Side-chain changes in a nanobody designed against ribonuclease P protein component 2

The site on ribonuclease P protein component 2 from Aeropyrum pernix posed a problem of mixed chemistry. Leucine and valine side chains on its strands lay beside charged residues, so a binder had to cover a nonpolar surface while leaving the neighbouring charges paired or in water. All structures and all gains or losses in binding were computed, and none was checked by experiment.

Target sequence: MRLRRLAGRRPRRRYVAFEVLSLDGPPPGKGEFEEALRGVYLKAFGAESLALARPRIVYYEEESGRGVVAVVRDYRYHILAALGLVRMAGGRRVLVVPLRTSGTVKGALRAFRSPGAPGRGGV

Starting nanobody sequence: EVQLLESGGGEVQPGGSLRLSCAASGFLFNVLLMSWYRQAPGKQREWVSTIASSGTTSYAESVKGRFTISRDNAKNTLYLQMSSLRAEDTAVYYCATRLLRPPSPGSYTIESYWGQGTLVTVKP

A model of the two together, with the target as the first chain:
Amino acid sequence: MRLRRLAGRRPRRRYVAFEVLSLDGPPPGKGEFEEALRGVYLKAFGAESLALARPRIVYYEEESGRGVVAVVRDYRYHILAALGLVRMAGGRRVLVVPLRTSGTVKGALRAFRSPGAPGRGGV
Amino acid sequence: EVQLLESGGGEVQPGGSLRLSCAASGFLFNVLLMSWYRQAPGKQREWVSTIASSGTTSYAESVKGRFTISRDNAKNTLYLQMSSLRAEDTAVYYCATRLLRPPSPGSYTIESYWGQGTLVTVKP
């Protein structure tokens, strides 16, 4: 009963903002990226870790490759490693760059405040 | 401040060649990749070619075998050697760079910088 009560506390989630830089044209689609990320996570950390970490893409902008993945807090470093291990998605060579980790989706999305239009550096 | 300036555009006959340059100035830490894009009048901007910081290159299918991207790190200059030019290559060519910036510890952004463009016209 007491072990069940402690185990019953729901682990908090973390949200990692990232960008998928395609070396071979446009970024991959959401499903293509999810498949690649799941595959590298599984290979690196195994099925039990994947089941406990529950990574889920909660935001993905296909034009830019900007995204946010939700993960159980205790697995935030596993998902950061897995993001860096993705080298192919949708038949395209990619570089995946983690940008920001936050306790909320809104906090993670702050990584994307600057637009990608022809522009300028900081002020 | 990062600035990109393209040059080398002009008029050329079909089958001809041009070499575009993109001079980069300012503080260029953590360059992730540099690219060429092009935009014909009334069309969407399209990707042409990329060179990653590792030296890995890639090309749009429409330009493979005809265009070569390269970089001179000592001069901070990106090049596009264009050969076997065709009428459909007529466009304004833009240089772009993607930089990783750490605005605070544990928080990064990717910043994109674009040049003003250089016009390439391939005569009919």

Residues were numbered sequentially along each chain, and every change was made in the binder. In the starting model, the binder's third binding loop (CDR3) placed Ile110 against target Glu19, Leu21, Val97 and Leu99, while binder Arg98 formed a salt bridge with target Glu19. Leu32 and Leu33 of CDR1 met target Leu21, and CDR2 and framework Trp47 lay against adjacent target loops.

Tyr108Met, when compared with the starting design, produced equivalent predicted binding. At this CDR3 position, both residues rested against target Leu99 and shared a main-chain hydrogen bond with it. Such a bond requires no particular side chain, and methionine presumably supplied enough nonpolar surface to replace the ring. The change was not kept.

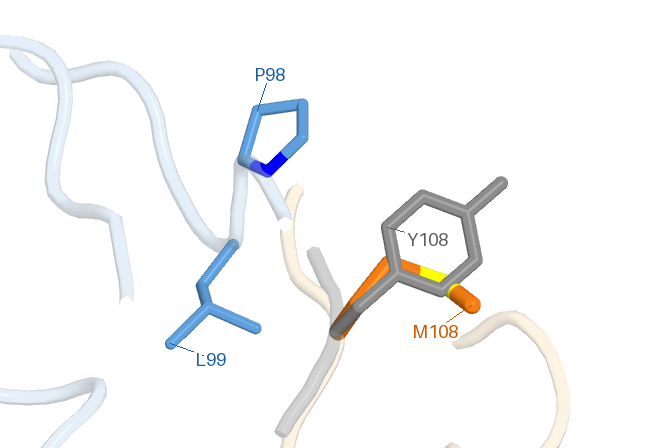
Tyr108Met beside target Pro98 and Leu99, with the old side chain in gray, the new one in orange and the target residues in blue. The close-ups each come from a single predicted structure, whose polar contacts are dashed; the text counts only contacts that most of the models share.

Relative to the starting design, Leu99Ala weakened the modelled association. Neither residue at binder position 99, in CDR3, made lasting contact with the target, yet the binder shifted and lost its hydrogen bonds from Ser107 to target Arg100 and from Tyr108 to target Leu99. The binder's leucine may have supported the shape of the loop, and it was retained.

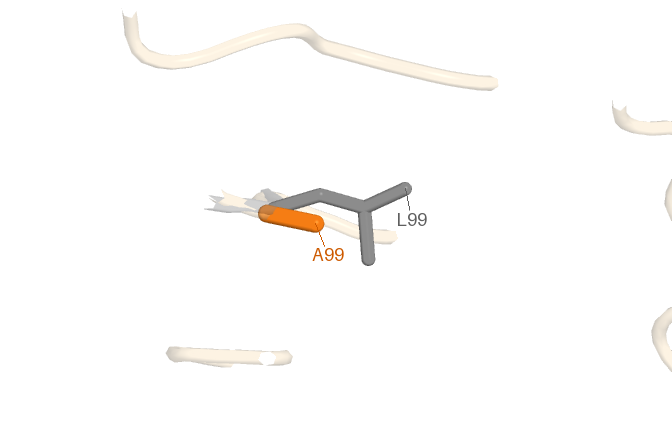
Binder Leu99Ala, with no target residue near enough to be drawn.

Met34Leu together with Tyr108Leu was expected to weaken binding relative to the start. Position 34 in CDR1 had no stable target contact before or after, and Leu108 preserved the tyrosine's contacts with target Leu99. Elsewhere, hydrogen bonds from binder Thr57 to target Arg93 and from binder Ser107 to target Arg100 disappeared, which may explain the decline. The pair was discarded.

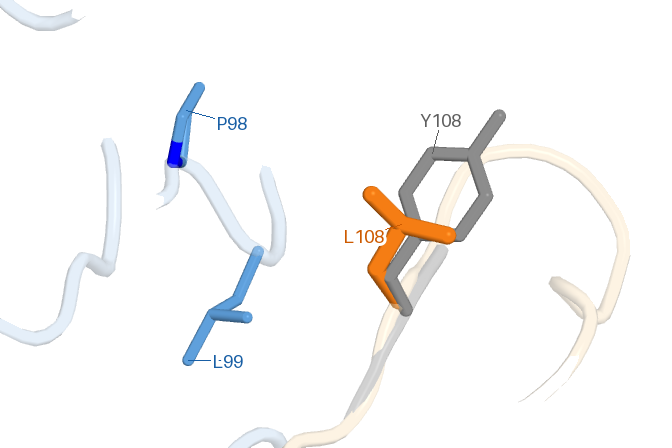
Tyr108Leu in the double mutant, with target Pro98 and Leu99.

Tyr108Leu alone did essentially nothing to predicted binding, and the start remained the best design so far. Leucine again maintained the packing and main-chain bond with target Leu99. This suggested that the preceding loss arose from Met34Leu, either alone or through the combination.

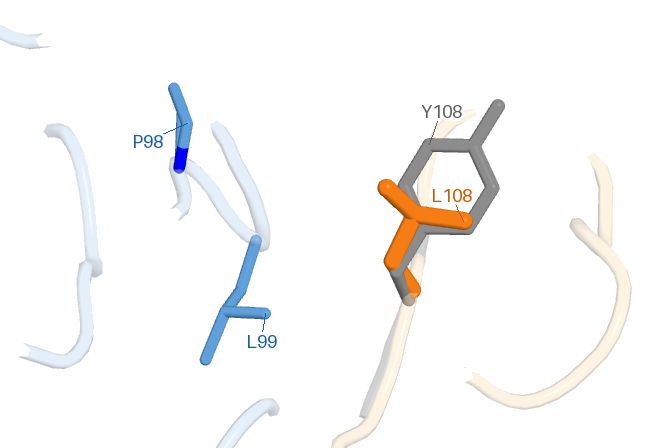
Tyr108Leu as a single change, with target Pro98 and Leu99.

The combination of Leu32Met, Ser107Leu and Ile110Phe was predicted to be a large setback from the start and was dropped. No reliable bound structure emerged. Binder Leu32 had lain against target Leu21 and Leu95, leucine could not reproduce the serine's hydrogen bond to target Arg100, and phenylalanine may have crowded the isoleucine's site. The individual effects could not be separated.

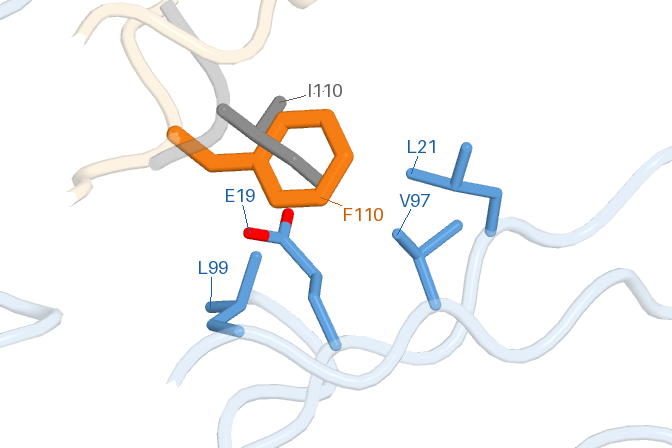
Ile110Phe among target Glu19, Leu21, Val97 and Leu99.

Leu33Met, Tyr108Asn and Ser112Tyr together produced much looser predicted binding than the start and were also dropped. The mutant could not be placed on the target with confidence. Previously, binder Leu33 and Tyr108 had covered target Leu21 and Leu99 respectively, and Ser112 in CDR3 had grazed target Gly116. Lost nonpolar packing and added bulk were both plausible causes.

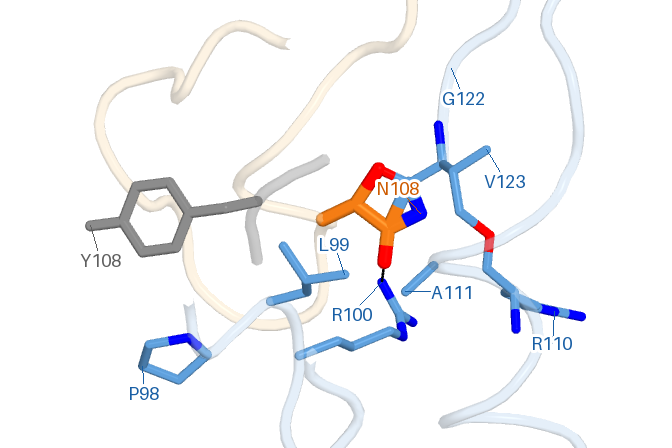
Tyr108Asn with nearby target residues, including Pro98, Leu99 and Arg100.

Relative to the start, Ile110Arg greatly weakened the computed association and left no dependable model of the complex. Although target Glu19 offered a possible charge partner, the isoleucine's other target contacts, Leu21, Val97 and Leu99, were nonpolar. Burying a long, charged side chain among them probably cost more than a salt bridge could repay, and isoleucine stayed.

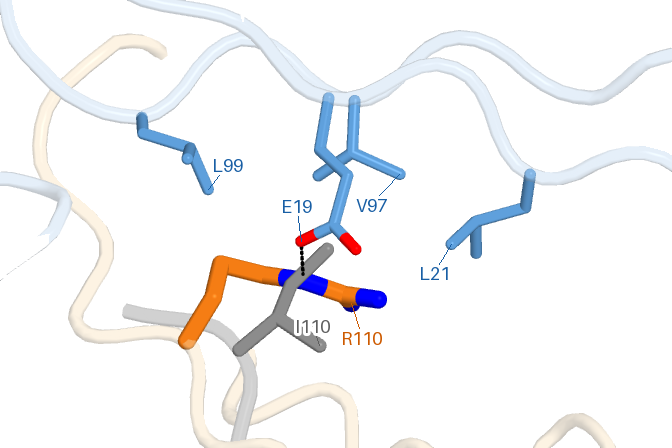
Ile110Arg among target Glu19, Leu21, Val97 and Leu99.

Tyr108Ile was expected, with some doubt, to weaken binding relative to the start and was not adopted. The contacts with target Leu99 survived, but neighbouring binder Ser107 lost its hydrogen bond to target Arg100, which bonded to the backbone of binder Gly106 instead. Isoleucine branches closer to the main chain than tyrosine, methionine or leucine, and may have disturbed the loop.

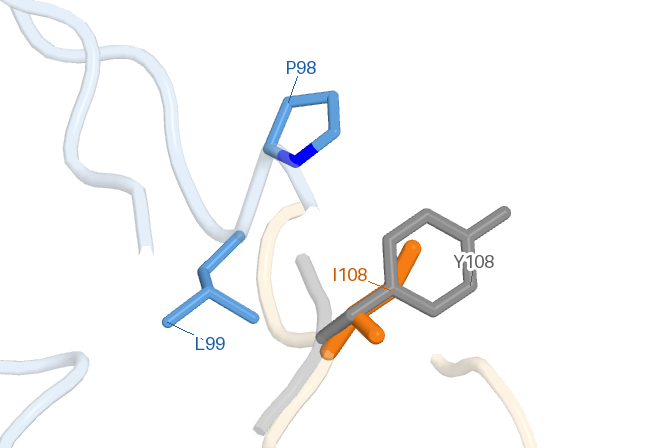
Tyr108Ile beside target Pro98 and Leu99.

The effect of Ser58Gly, Ser107Asp and Ile110Val together was to improve predicted binding over the start. The binder shifted, and Asp107 formed a salt bridge with target Arg100 in place of the serine's hydrogen bond. In CDR2, Ser58 had bonded to the backbone of target Leu23 and leaned on target Asp24, whereas glycine only brushed them. Val110 retained packing against target Glu19 alone. The new charge pair was a plausible source of the gain, although it was not isolated. This mutant became the best design so far.

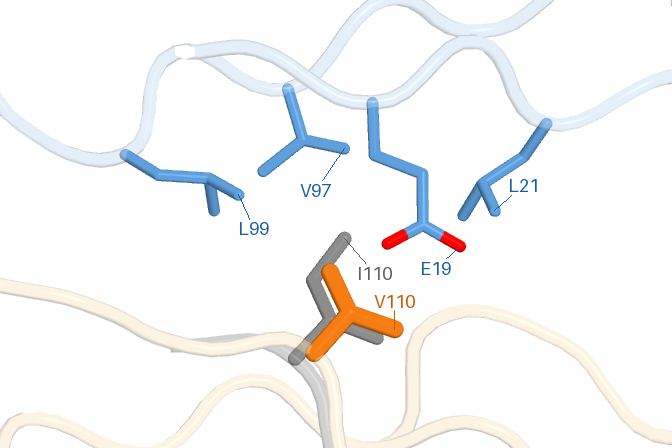
Ile110Val among target Glu19, Leu21, Val97 and Leu99.

Pro103Val was predicted to be a large setback from that design and was not kept. This CDR3 proline had made no sustained target contact, yet the mutant had no trustworthy bound arrangement. The contacts did not explain the result.

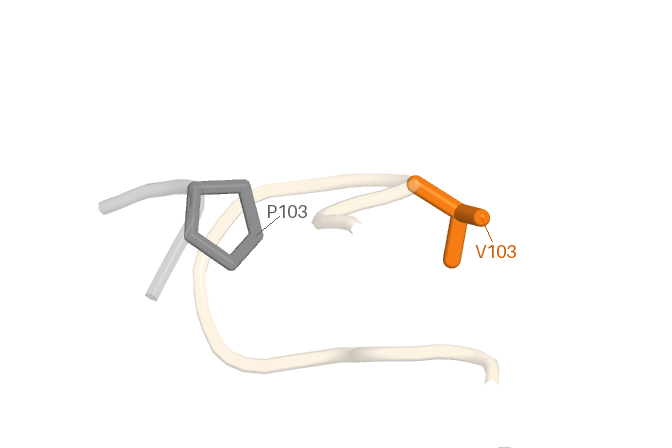
Pro103Val, with the previous binder laid onto the new pose and no target residue in drawing range.

Gly58Ser, Asp107Ser and Tyr108Leu, when compared with the best design so far, produced looser predicted binding and were set aside. Ser58 regained its bond to the backbone of target Leu23, and Leu108 held the contacts with target Leu99, but the salt bridge to target Arg100 was lost. Because Tyr108Leu had been neutral earlier, one or both restored serines seemed the likelier cause.

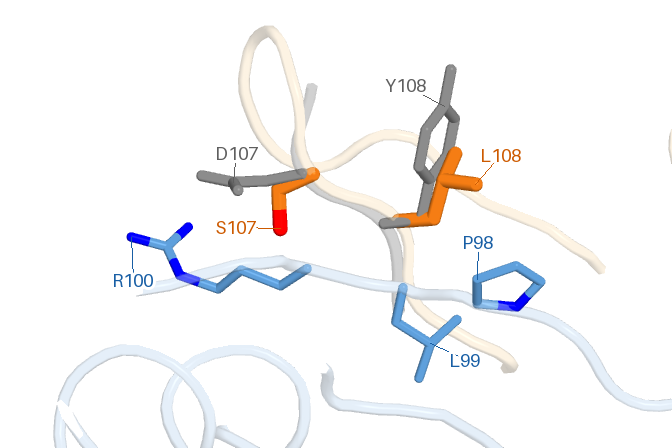
Tyr108Leu and Asp107Ser with target Pro98, Leu99 and Arg100.

Relative to the best design so far, Gly58Tyr greatly weakened the modelled association, and no convincing complex was obtained. The glycine had sat just within reach of target Leu23, Asp24 and Arg93. A space that accommodated glycine or serine was probably too small for an aromatic ring, and glycine was retained.

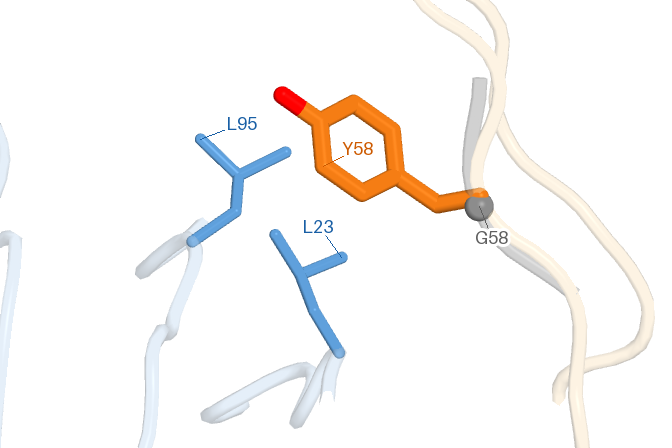
Gly58Tyr near target Leu23 and Leu95, with the previous binder laid onto the new pose.

Val110Ile was expected to strengthen binding slightly over the best design so far and was carried forward. Valine had packed only against target Glu19, whereas the restored isoleucine also reached target Leu21, Val97 and Leu99. Its extra carbon apparently filled the nonpolar patch better. This implied that the earlier triple mutant had gained through position 58, position 107 or both, despite its valine.

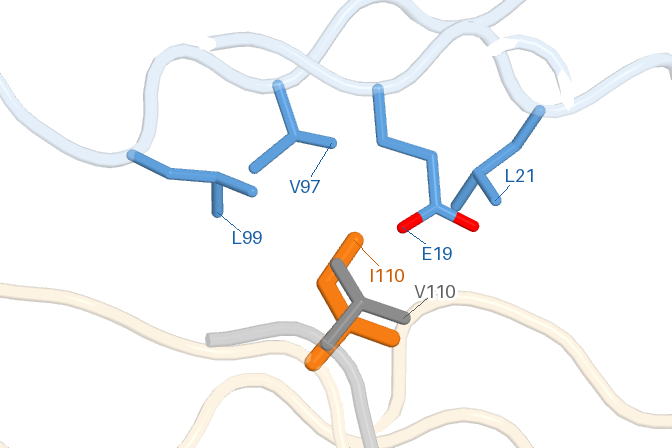
Val110Ile among target Glu19, Leu21, Val97 and Leu99.

The effect of Leu32His, Thr57Gln and Gly106Val on the updated design was to reduce predicted binding sharply, and none was kept. The binder's placement became uncertain. Its Leu32 had covered target Leu21 and Leu95, its Thr57 backbone had bonded to target Arg93, and its Gly106 had skimmed target Leu99 and Arg100. A polar histidine against leucines, or lost glycine flexibility in CDR3, could have contributed.

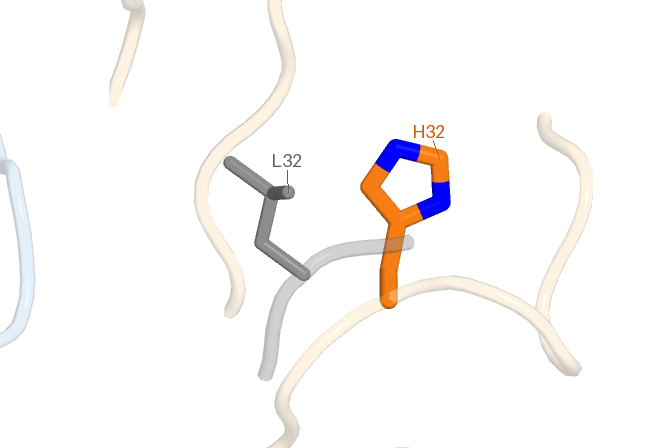
Leu32His, with the previous binder laid onto the new pose and no target residue near enough to be drawn.

Thr56Glu with Pro102Val was predicted to be a slight improvement on the best design so far, and both were carried forward. In CDR2, glutamate preserved the threonine's packing against target Leu23 and added a salt bridge to target Arg93. Position 102 in CDR3 had no persistent target contact with either residue. The charge pair offered the simpler explanation, but the changes were not tested separately.

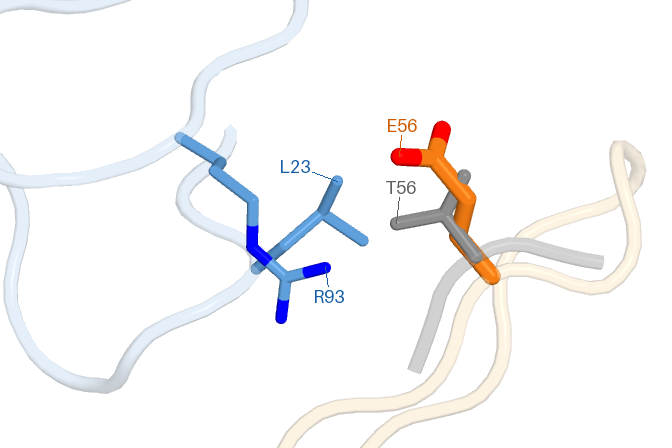
Thr56Glu beside target Leu23 and Arg93.

Val31Ile, Glu56Asp and Asp107Ser, when compared with that design, produced equivalent predicted binding and were not adopted. Position 31 in CDR1 remained without a stable target contact. The shorter Asp56 scarcely reached target Leu23 and Arg93, and Ser107 made a hydrogen bond to target Arg100 in place of the salt bridge. New bonds from binder framework Arg45 to the backbone of target Gly121 and Gly122 may have offset these losses.

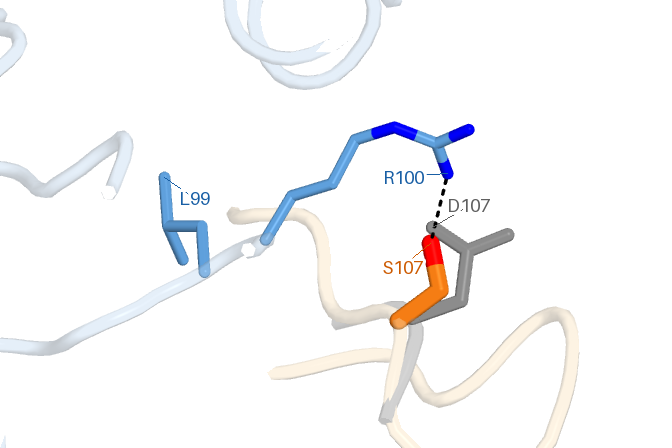
Asp107Ser beside target Leu99 and Arg100.

Relative to the best design so far, Phe29Asp slightly strengthened the computed association and was kept. Neither residue at this CDR1 position engaged the target consistently, so the contacts offered no reason for the gain.

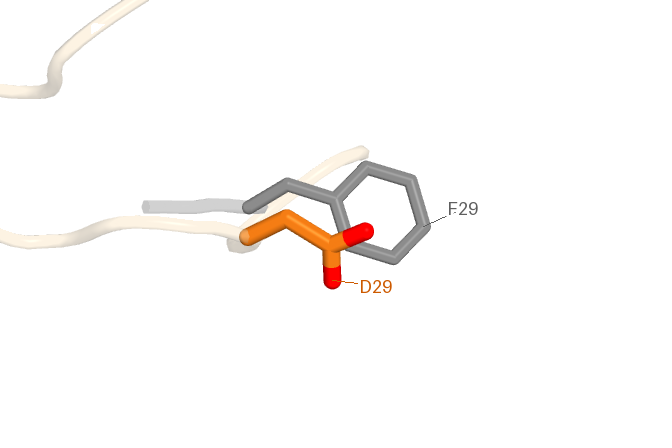
Phe29Asp, with no target residue in drawing range.

Pro103Val, made in the design carrying Asp29, was expected to strengthen binding slightly and was kept. Like the proline, the valine made no lasting target contact, but binder Asp107 gained packing against target Arg100, and binder Thr109 bonded to the backbone of target Ala111. The same change had been strongly unfavorable before positions 29, 56, 102 and 110 were altered. Its effect therefore seemed to depend on context, possibly on the replacement of the adjacent proline.

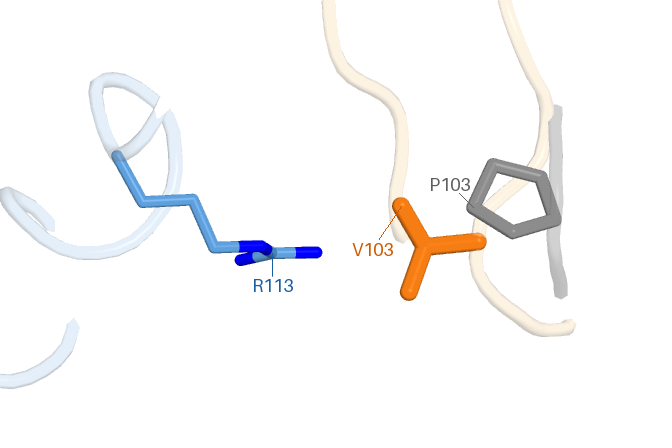
Pro103Val near target Arg113.

The best design overall carried Phe29Asp, Thr56Glu, Ser58Gly, Pro102Val, Pro103Val and Ser107Asp. Its interface was modelled with confidence, and its predicted binding was far better than that of the start.

Final nanobody sequence: EVQLLESGGGEVQPGGSLRLSCAASGFLDNVLLMSWYRQAPGKQREWVSTIASSGETGYAESVKGRFTISRDNAKNTLYLQMSSLRAEDTAVYYCATRLLRVVSPGDYTIESYWGQGTLVTVKP

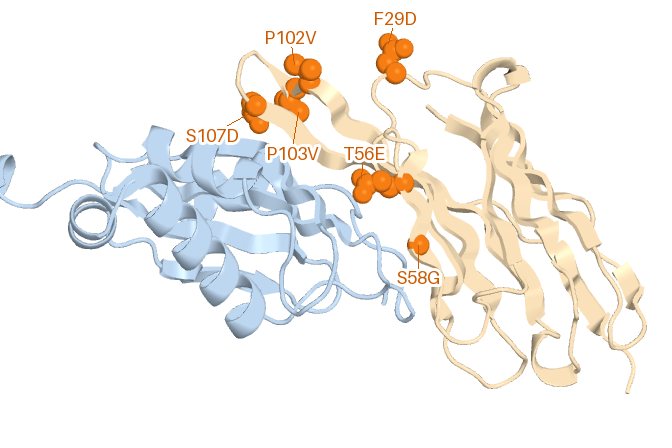
The whole final complex, with the target in pale blue, the binder in pale orange and the side chains that differ from the start as orange spheres.

The predictions favored a binder that covered the target's strands with nonpolar side chains of suitable size. Binder Ile110 spanned target Glu19, Leu21, Val97 and Leu99, with valine a slightly poorer fit, while binder Leu32 and Leu33 covered target Leu21. Binder position 108 combined packing with a main-chain bond to target Leu99 and accepted tyrosine, methionine or leucine, though probably isoleucine less well. The framework extended this surface, with Trp47 against target Leu23 to Gly25, and Tyr37 and Trp114 against target Pro118.

Around that centre, the favored designs matched the target's charges. Binder Arg98 paired with target Glu19 and binder Asp107 with target Arg100, while target Arg93 bonded to the binder's Thr57 backbone, flanked by Glu56 and a small residue at 58. Support for the two acids was qualified, since neither was tested alone, one mutant replaced both without a predicted loss, and the Glu56 salt bridge was absent from the final model. The predictions argued against arginine at binder position 110, a bulky ring at 58 and shortening binder Leu99 to alanine. They also favored judging loop positions outside the interface, such as 103, in the exact sequence in which they would be used.